User: The target is a halobacterial output domain-containing protein from Haloarculaceae.

Target sequence: MVDEPSSDDESPKRSLIKREVEPAEDEANFRVLETIADVEGVDVTALPPLYERIDHILDHLFDTPPAPEAQVVITFSYYGYRVRVDQEGHIELTRLNGAPESWNGQS

Starting minibinder: SNYITITLNFPIPADPDDPNFKLLFELTFLYEKFDDEDFEEAFEEAEEILQEIMADPDLAEEYEEEFQEIIDDHPELRDILEFLWDVVLALN

Here is the predicted structure of the unmutated complex.
């Protein structure tokens, strides 16, 4: 592996957190919030609610997902994180900071 | 690889208190079983319709029959095309 390309030759992800949830049981938005709360060391109620449209999209992704071949990925920004959720229930959090593009836009 | 990636971006506020918090909806479709220009054209046509509805939700009624025709012509894409349709309607 080459770490030498100086165009942001950093580790591909900083503070990348990965979780897997059961898509068919609970609201995906709650699992996203729960994951962030765990990383932040706070209770979920300390976080602002997700925007209603994001909430509805996540519910749809888990309630009636398309066939696995579609590999749908939903990505949004929330509470200083880039949140990536796929239809298999994988949640990835990448910490946004003064230069989030070195992680979210470049990897 | 014979993968085709289709990305739909919906630059809408993801946080009503912060208009700069944008939702990025990204769809990656693995096209390894669809070595067919017809499927690529179907996704392009579907994407155009969805983008118009995102800009003007009232157009959904005008496009519903046309979008369903794309689905009927490409039954292997039904699951993903219906998902996209439902997501776009939910965004409004």

All structures and binding effects here are model predictions, not measurements.

What do the binder substitutions E26R and L91H do?

Advisor: E26 pairs its backbone with target V73, while L91 touches target R53 and I57. Predicted binding is unchanged, so the starting design remains the incumbent. The variant cannot be placed reliably, leaving its contacts unknown.

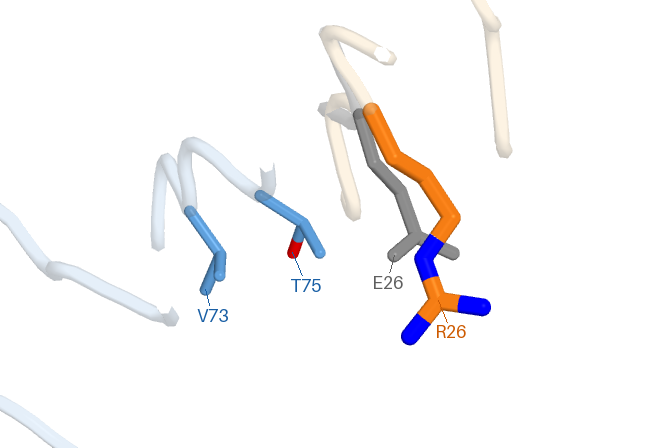
E26R near target V73 and T75, with the old side chain gray, the new one orange and target residues blue. The close-ups each come from a single predicted structure, whose polar contacts are dashed; the text counts only contacts that most of the models share.

User: What about K22R, F25Y and L30T?

Advisor: On the binder's second strand, K22 grazes target F76 and S77, F25 meets target I57 and I74, and L30 pairs with target E69. This variant is predicted to bind worse and is dropped. Its placement is uncertain, so contacts cannot explain why.

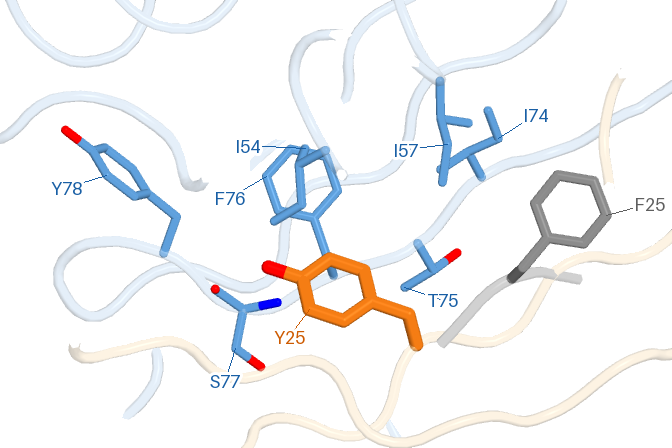
F25Y, overlaid on the earlier pose, near target I54, I57 and I74.

User: And L27I, T28S and A90I?

Advisor: Strand residues L27 and T28 lie by target V72, and A90, on the third helix, only brushes target R53. Predicted binding is improved, making this the incumbent. I90 rests against target H56, I57 and H60, S28 pairs with target V73, and I27 makes only light contact. Both the larger hydrophobic side chain and the strand pairing may help.

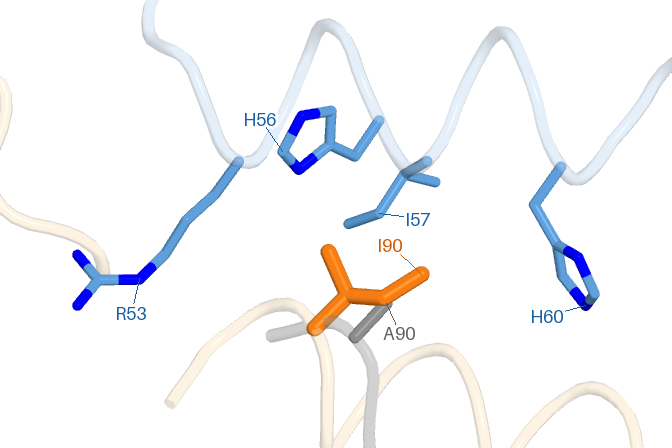
A90I beside target R53, H56, I57 and H60.

User: How do L24I and I90V fare?

Advisor: L24's backbone hydrogen-bonds to target R82, and I90 spans target H56, I57 and H60. The pair is predicted to be damaging and is not kept. I24 loses that bond and V90 retains only H56, so either could be responsible.

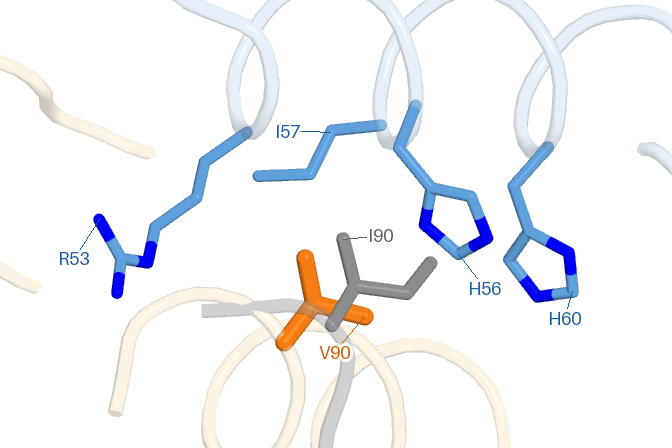
I90V, made alongside L24I, near target H56, I57 and H60.

User: What about I90V alone?

Advisor: I90 again starts against target H56, I57 and H60. Predicted binding is reduced, so isoleucine stays. No reliable pose emerges, but valine is one carbon smaller and plausibly covers less of this helical surface.

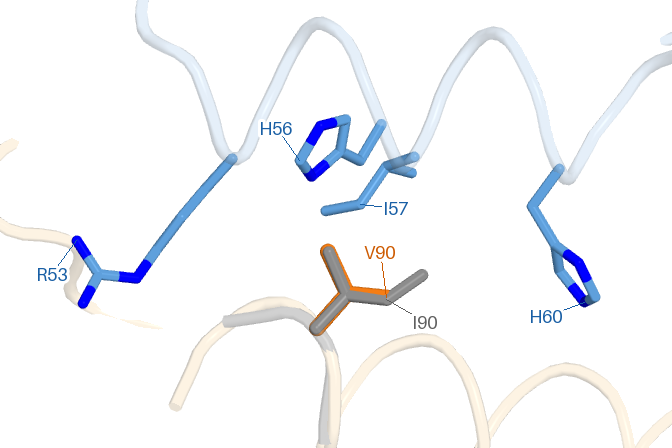
I90V by itself near target H56, I57 and H60.

User: What happens with D15E, L24I and S28T?

Advisor: Loop residue D15 has no lasting contact, L24 bonds to target R82, and S28 pairs with target V73. The set is predicted to be tolerated, and the incumbent stands. E15 reaches target Y51, while I24 and T28 pair with target T75 and A70. The backbone bonds may simply trade partners.

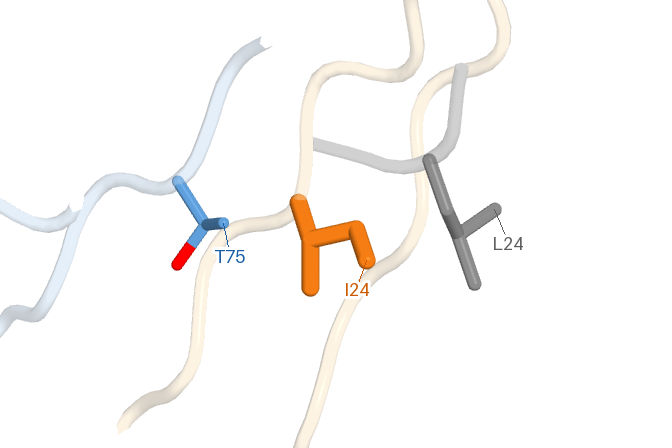
L24I by target T75, with the old binder overlaid on the new pose.

User: And L30N with F83W?

Advisor: L30 pairs with target A70 and touches Q71, while helix residue F83 sits against target H60, L61 and P66. Together the substitutions are predicted to stabilize the complex, and both are kept. W83 retains those neighbors, adds target V72, and hydrogen-bonds to H60 and the T64 backbone. N30 has no steady contact here. Tryptophan's broad ring and NH donor probably help, though that substitution is not tested alone.

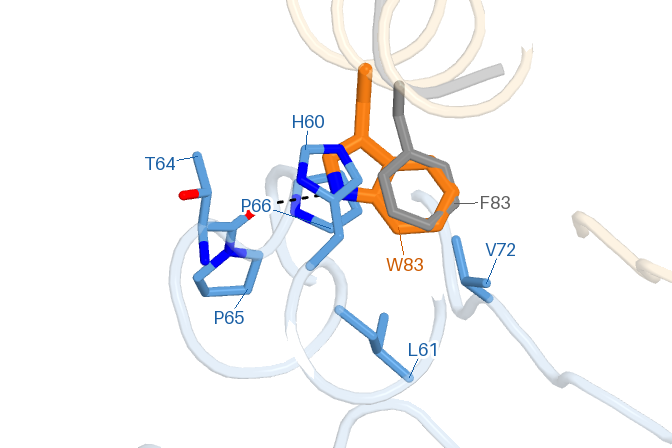
F83W among target H60, L61, T64, P66 and V72.

User: What do D15S, F21D and L91V do?

Advisor: D15 now hydrogen-bonds to target Y51, loop residue F21 covers target T75 to S77 and R82, and L91 meets target R53 and I57. Predicted binding is unchanged, and none is adopted. S15 and D21 largely let go, while V91 preserves leucine's contacts. These loop contacts therefore seem dispensable.

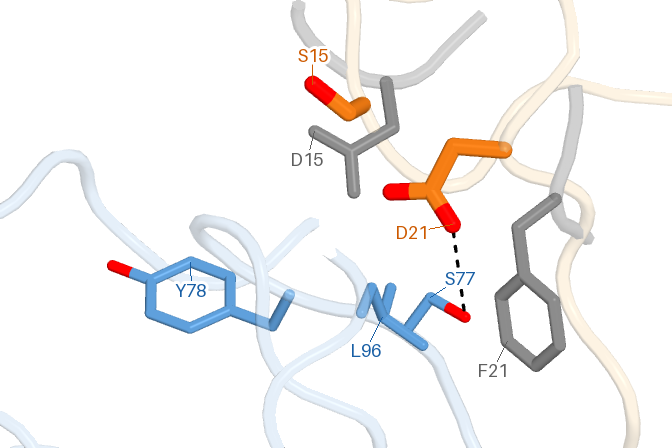
F21D and D15S with target S77, Y78 and L96, the old binder overlaid on the new pose.

User: How about I12M and F29I?

Advisor: I12, on the first strand, skims target R53, and F29 leans on target A70. The variant is predicted to bind about as well, leaving the incumbent in place. In a shifted pose, M12 skims target Y51 and I29 still meets A70, suggesting that a ring is optional there. Added strand pairing brings no evident benefit.

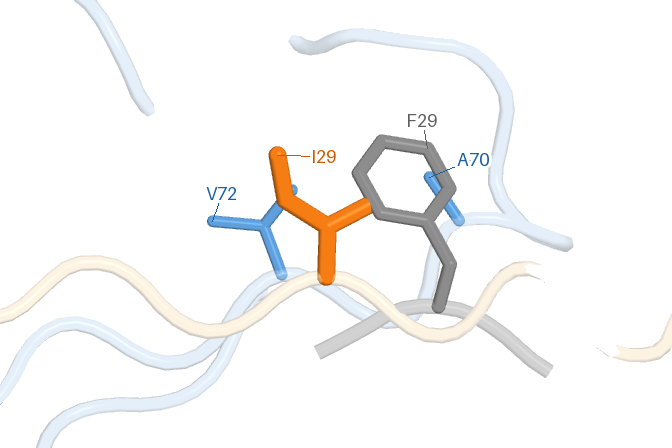
F29I near target A70 and V72, with the old binder overlaid on the new pose.

User: What does F25L do?

Advisor: F25 lies against target I57 and I74. The substitution is predicted to be advantageous and joins the incumbent. The binder shifts, bringing L25 and I12 against target I54, while E26 and S28 pair with target T75 and V73. A smaller, still hydrophobic side chain may let the strands settle together. The previous variant gains the same backbone bonds, however, so they are unlikely to be the whole explanation.

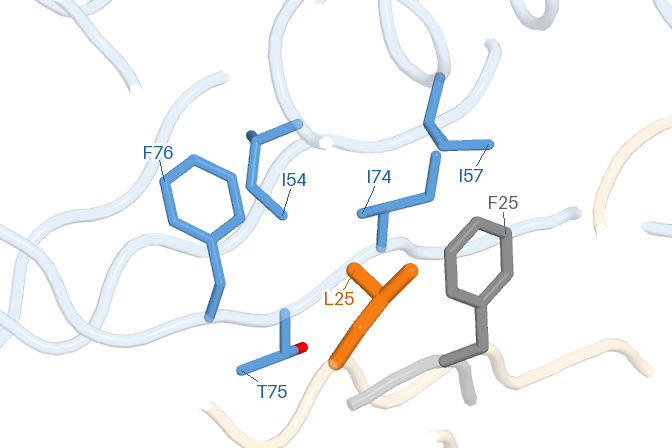
F25L near target I54, I57 and I74, with the old binder overlaid on the new pose.

User: And N30Y with W83Y?

Advisor: N30 now pairs with target A70 and hydrogen-bonds to Q71, while W83 bonds to target H60 and T64. Predicted binding is greatly reduced, so both are discarded. Y30 touches Q71 without the hydrogen bond. Y83 bonds to target I57's backbone instead of H60 and T64, and loses target V72. Tyrosine may lack the shape this site favors, though both substitutions could contribute.

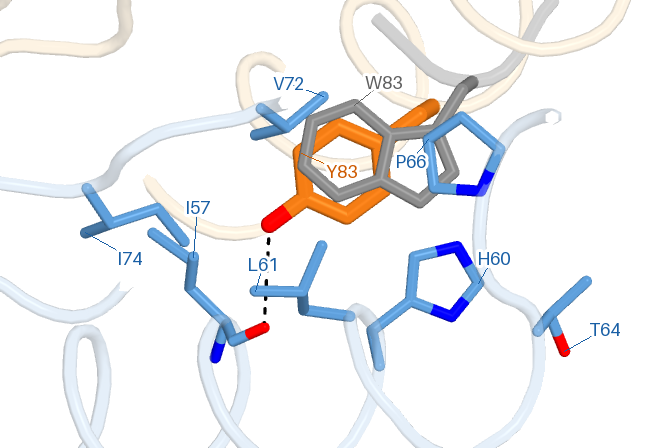
W83Y among target I57, H60, L61, T64 and P66.

User: What about F29V and I90Y?

Advisor: F29 touches target A70 and V72, and I90 covers target H56, I57 and H60. These are predicted to destabilize the complex, and the incumbent holds. V29 keeps only A70, and Y90 only H56. Valine may be too short at 29, and a flat ring may fit poorly at 90.

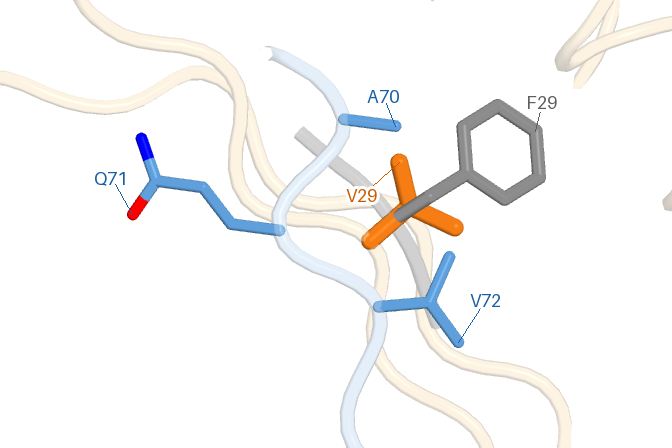
F29V beside target A70, Q71 and V72.

User: How do A14F and N30E fare?

Advisor: Loop residue A14 contacts target Y51, and N30 bonds to target A70 and Q71. The variant is predicted to bind worse and is set aside. The pose shifts, with F14 still at Y51 and E30 bonded only to A70. Losing the Q71 bond may matter, as may the added bulk in the loop.

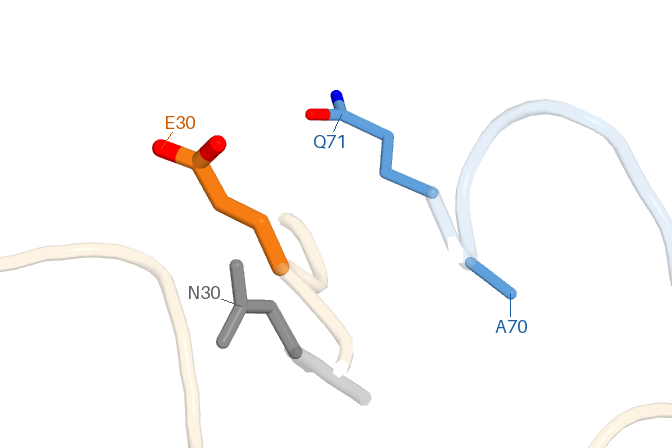
N30E next to target A70 and Q71.

User: What happens with E26V, W83D and L91D?

Advisor: E26 pairs with target T75, W83 nestles among target H60, L61, P66 and V72, and L91 meets target R53 and I57. The set is predicted to be severely damaging and is rejected. The binder shifts, and V26 keeps its pairing. D83 holds only target P66 and the A67 backbone, while D91 merely grazes target H56. Small, charged side chains probably cover these largely nonpolar patches poorly.

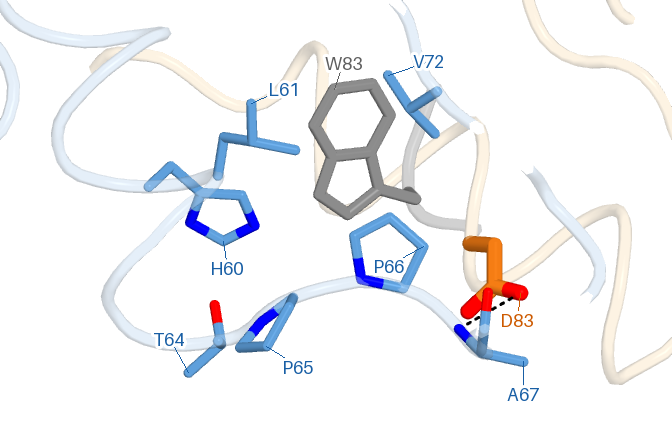
W83D near target H60, L61, P66 and A67.

User: And I80W with D86S?

Advisor: On the third helix, I80 touches target P66 and D86 touches target H60. Predicted binding is reduced, so neither carries forward. S86 stays at H60, but W80 moves to target E69 and A70, and binder N30 and W83 lose some hydrogen bonding. The bulky ring may disturb its neighbors.

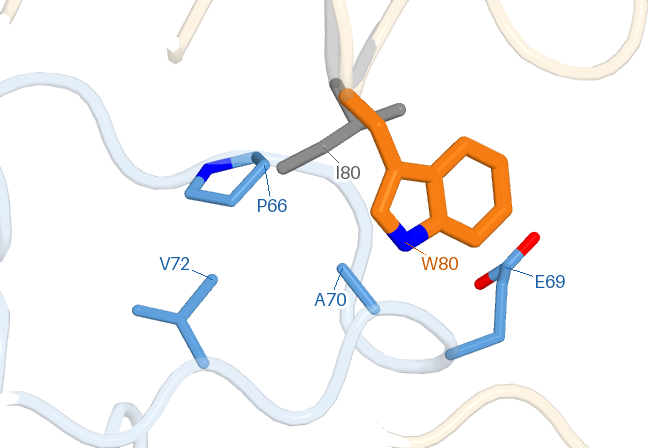
I80W near target P66, E69 and A70.

User: What do L23V and E32P do?

Advisor: On the second strand, L23 contacts target Y51, I54 and S77, while E32 has no steady partner. This variant is predicted to bind better and becomes the incumbent. V23 keeps only Y51 and P32 makes no lasting contact, so contacts do not explain the gain. Valine's preference for strands is one possibility.

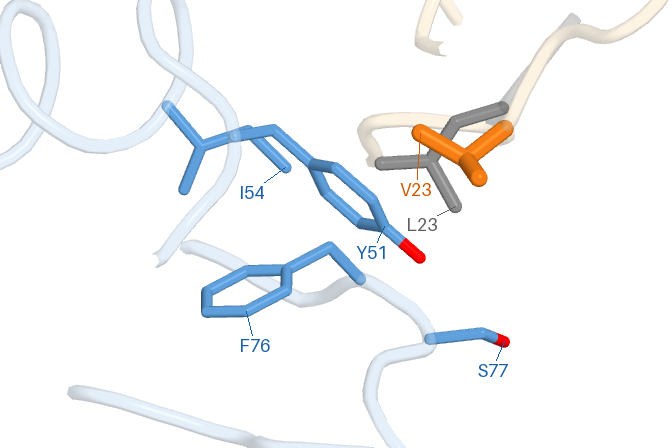
L23V near target Y51, I54, F76 and S77.

User: How about K22T?

Advisor: K22 has no persistent target contact at this point. The substitution is predicted to be tolerated, and the incumbent is retained. T22 only brushes target N104, probably too lightly to matter.

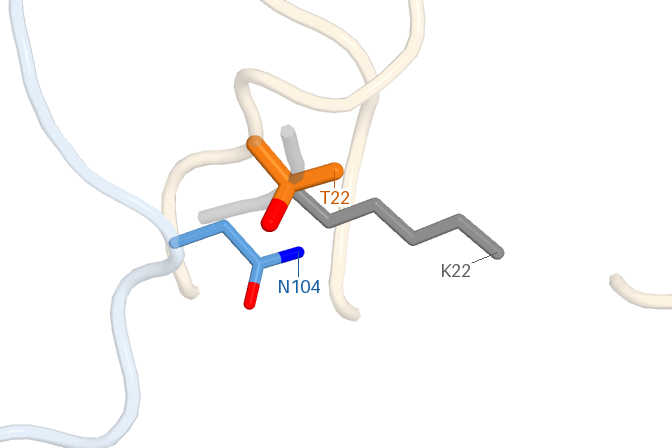
K22T near target N104.

User: Which design is best overall?

Advisor: The one carrying L23V, F25L, L27I, T28S, L30N, E32P, F83W and A90I. It is predicted to bind far better than the start, with a confidently modelled interface.

Final sequence: SNYITITLNFPIPADPDDPNFKVLLEISFNYPKFDDEDFEEAFEEAEEILQEIMADPDLAEEYEEEFQEIIDDHPELRDILEWLWDVVLILN

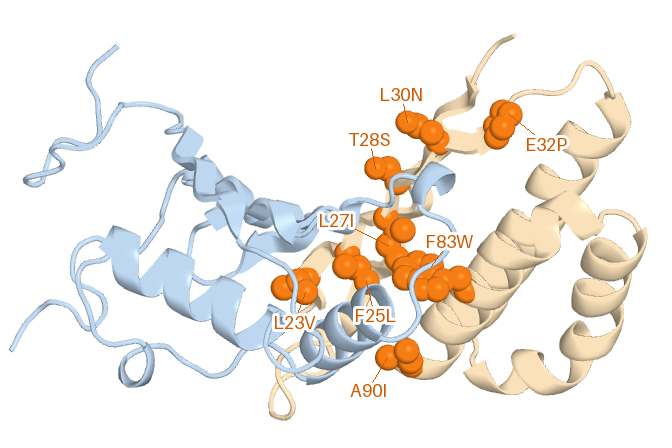
The final complex, with the target pale blue, the binder pale orange and side chains that differ from the start as orange spheres.

User: What does this target want from a binder?

Advisor: The predictions favor a paired strand alongside a closely fitting helix. Binder E26, S28 and N30 make backbone hydrogen bonds with target T75, V73 and A70. N30's amide also bonds to target Q71, and E26 forms a salt bridge with target R82. Leucine is favored over phenylalanine at binder position 25, which ends up against target F76, and position 29 accepts phenylalanine or isoleucine.

On the helix, the predictions favor tryptophan at 83, combining nonpolar contact with bonds to target H60 and T64, and isoleucine at 90, across target H56, I57 and H60. Leucine or valine at 91 covers target R53 and I57.

They disfavor valine at 90. With less certainty, since these come with other substitutions, they also disfavor tyrosine or aspartate at 83, tyrosine at 25 or 90, tryptophan at 80, aspartate at 91, and tyrosine or glutamate at 30.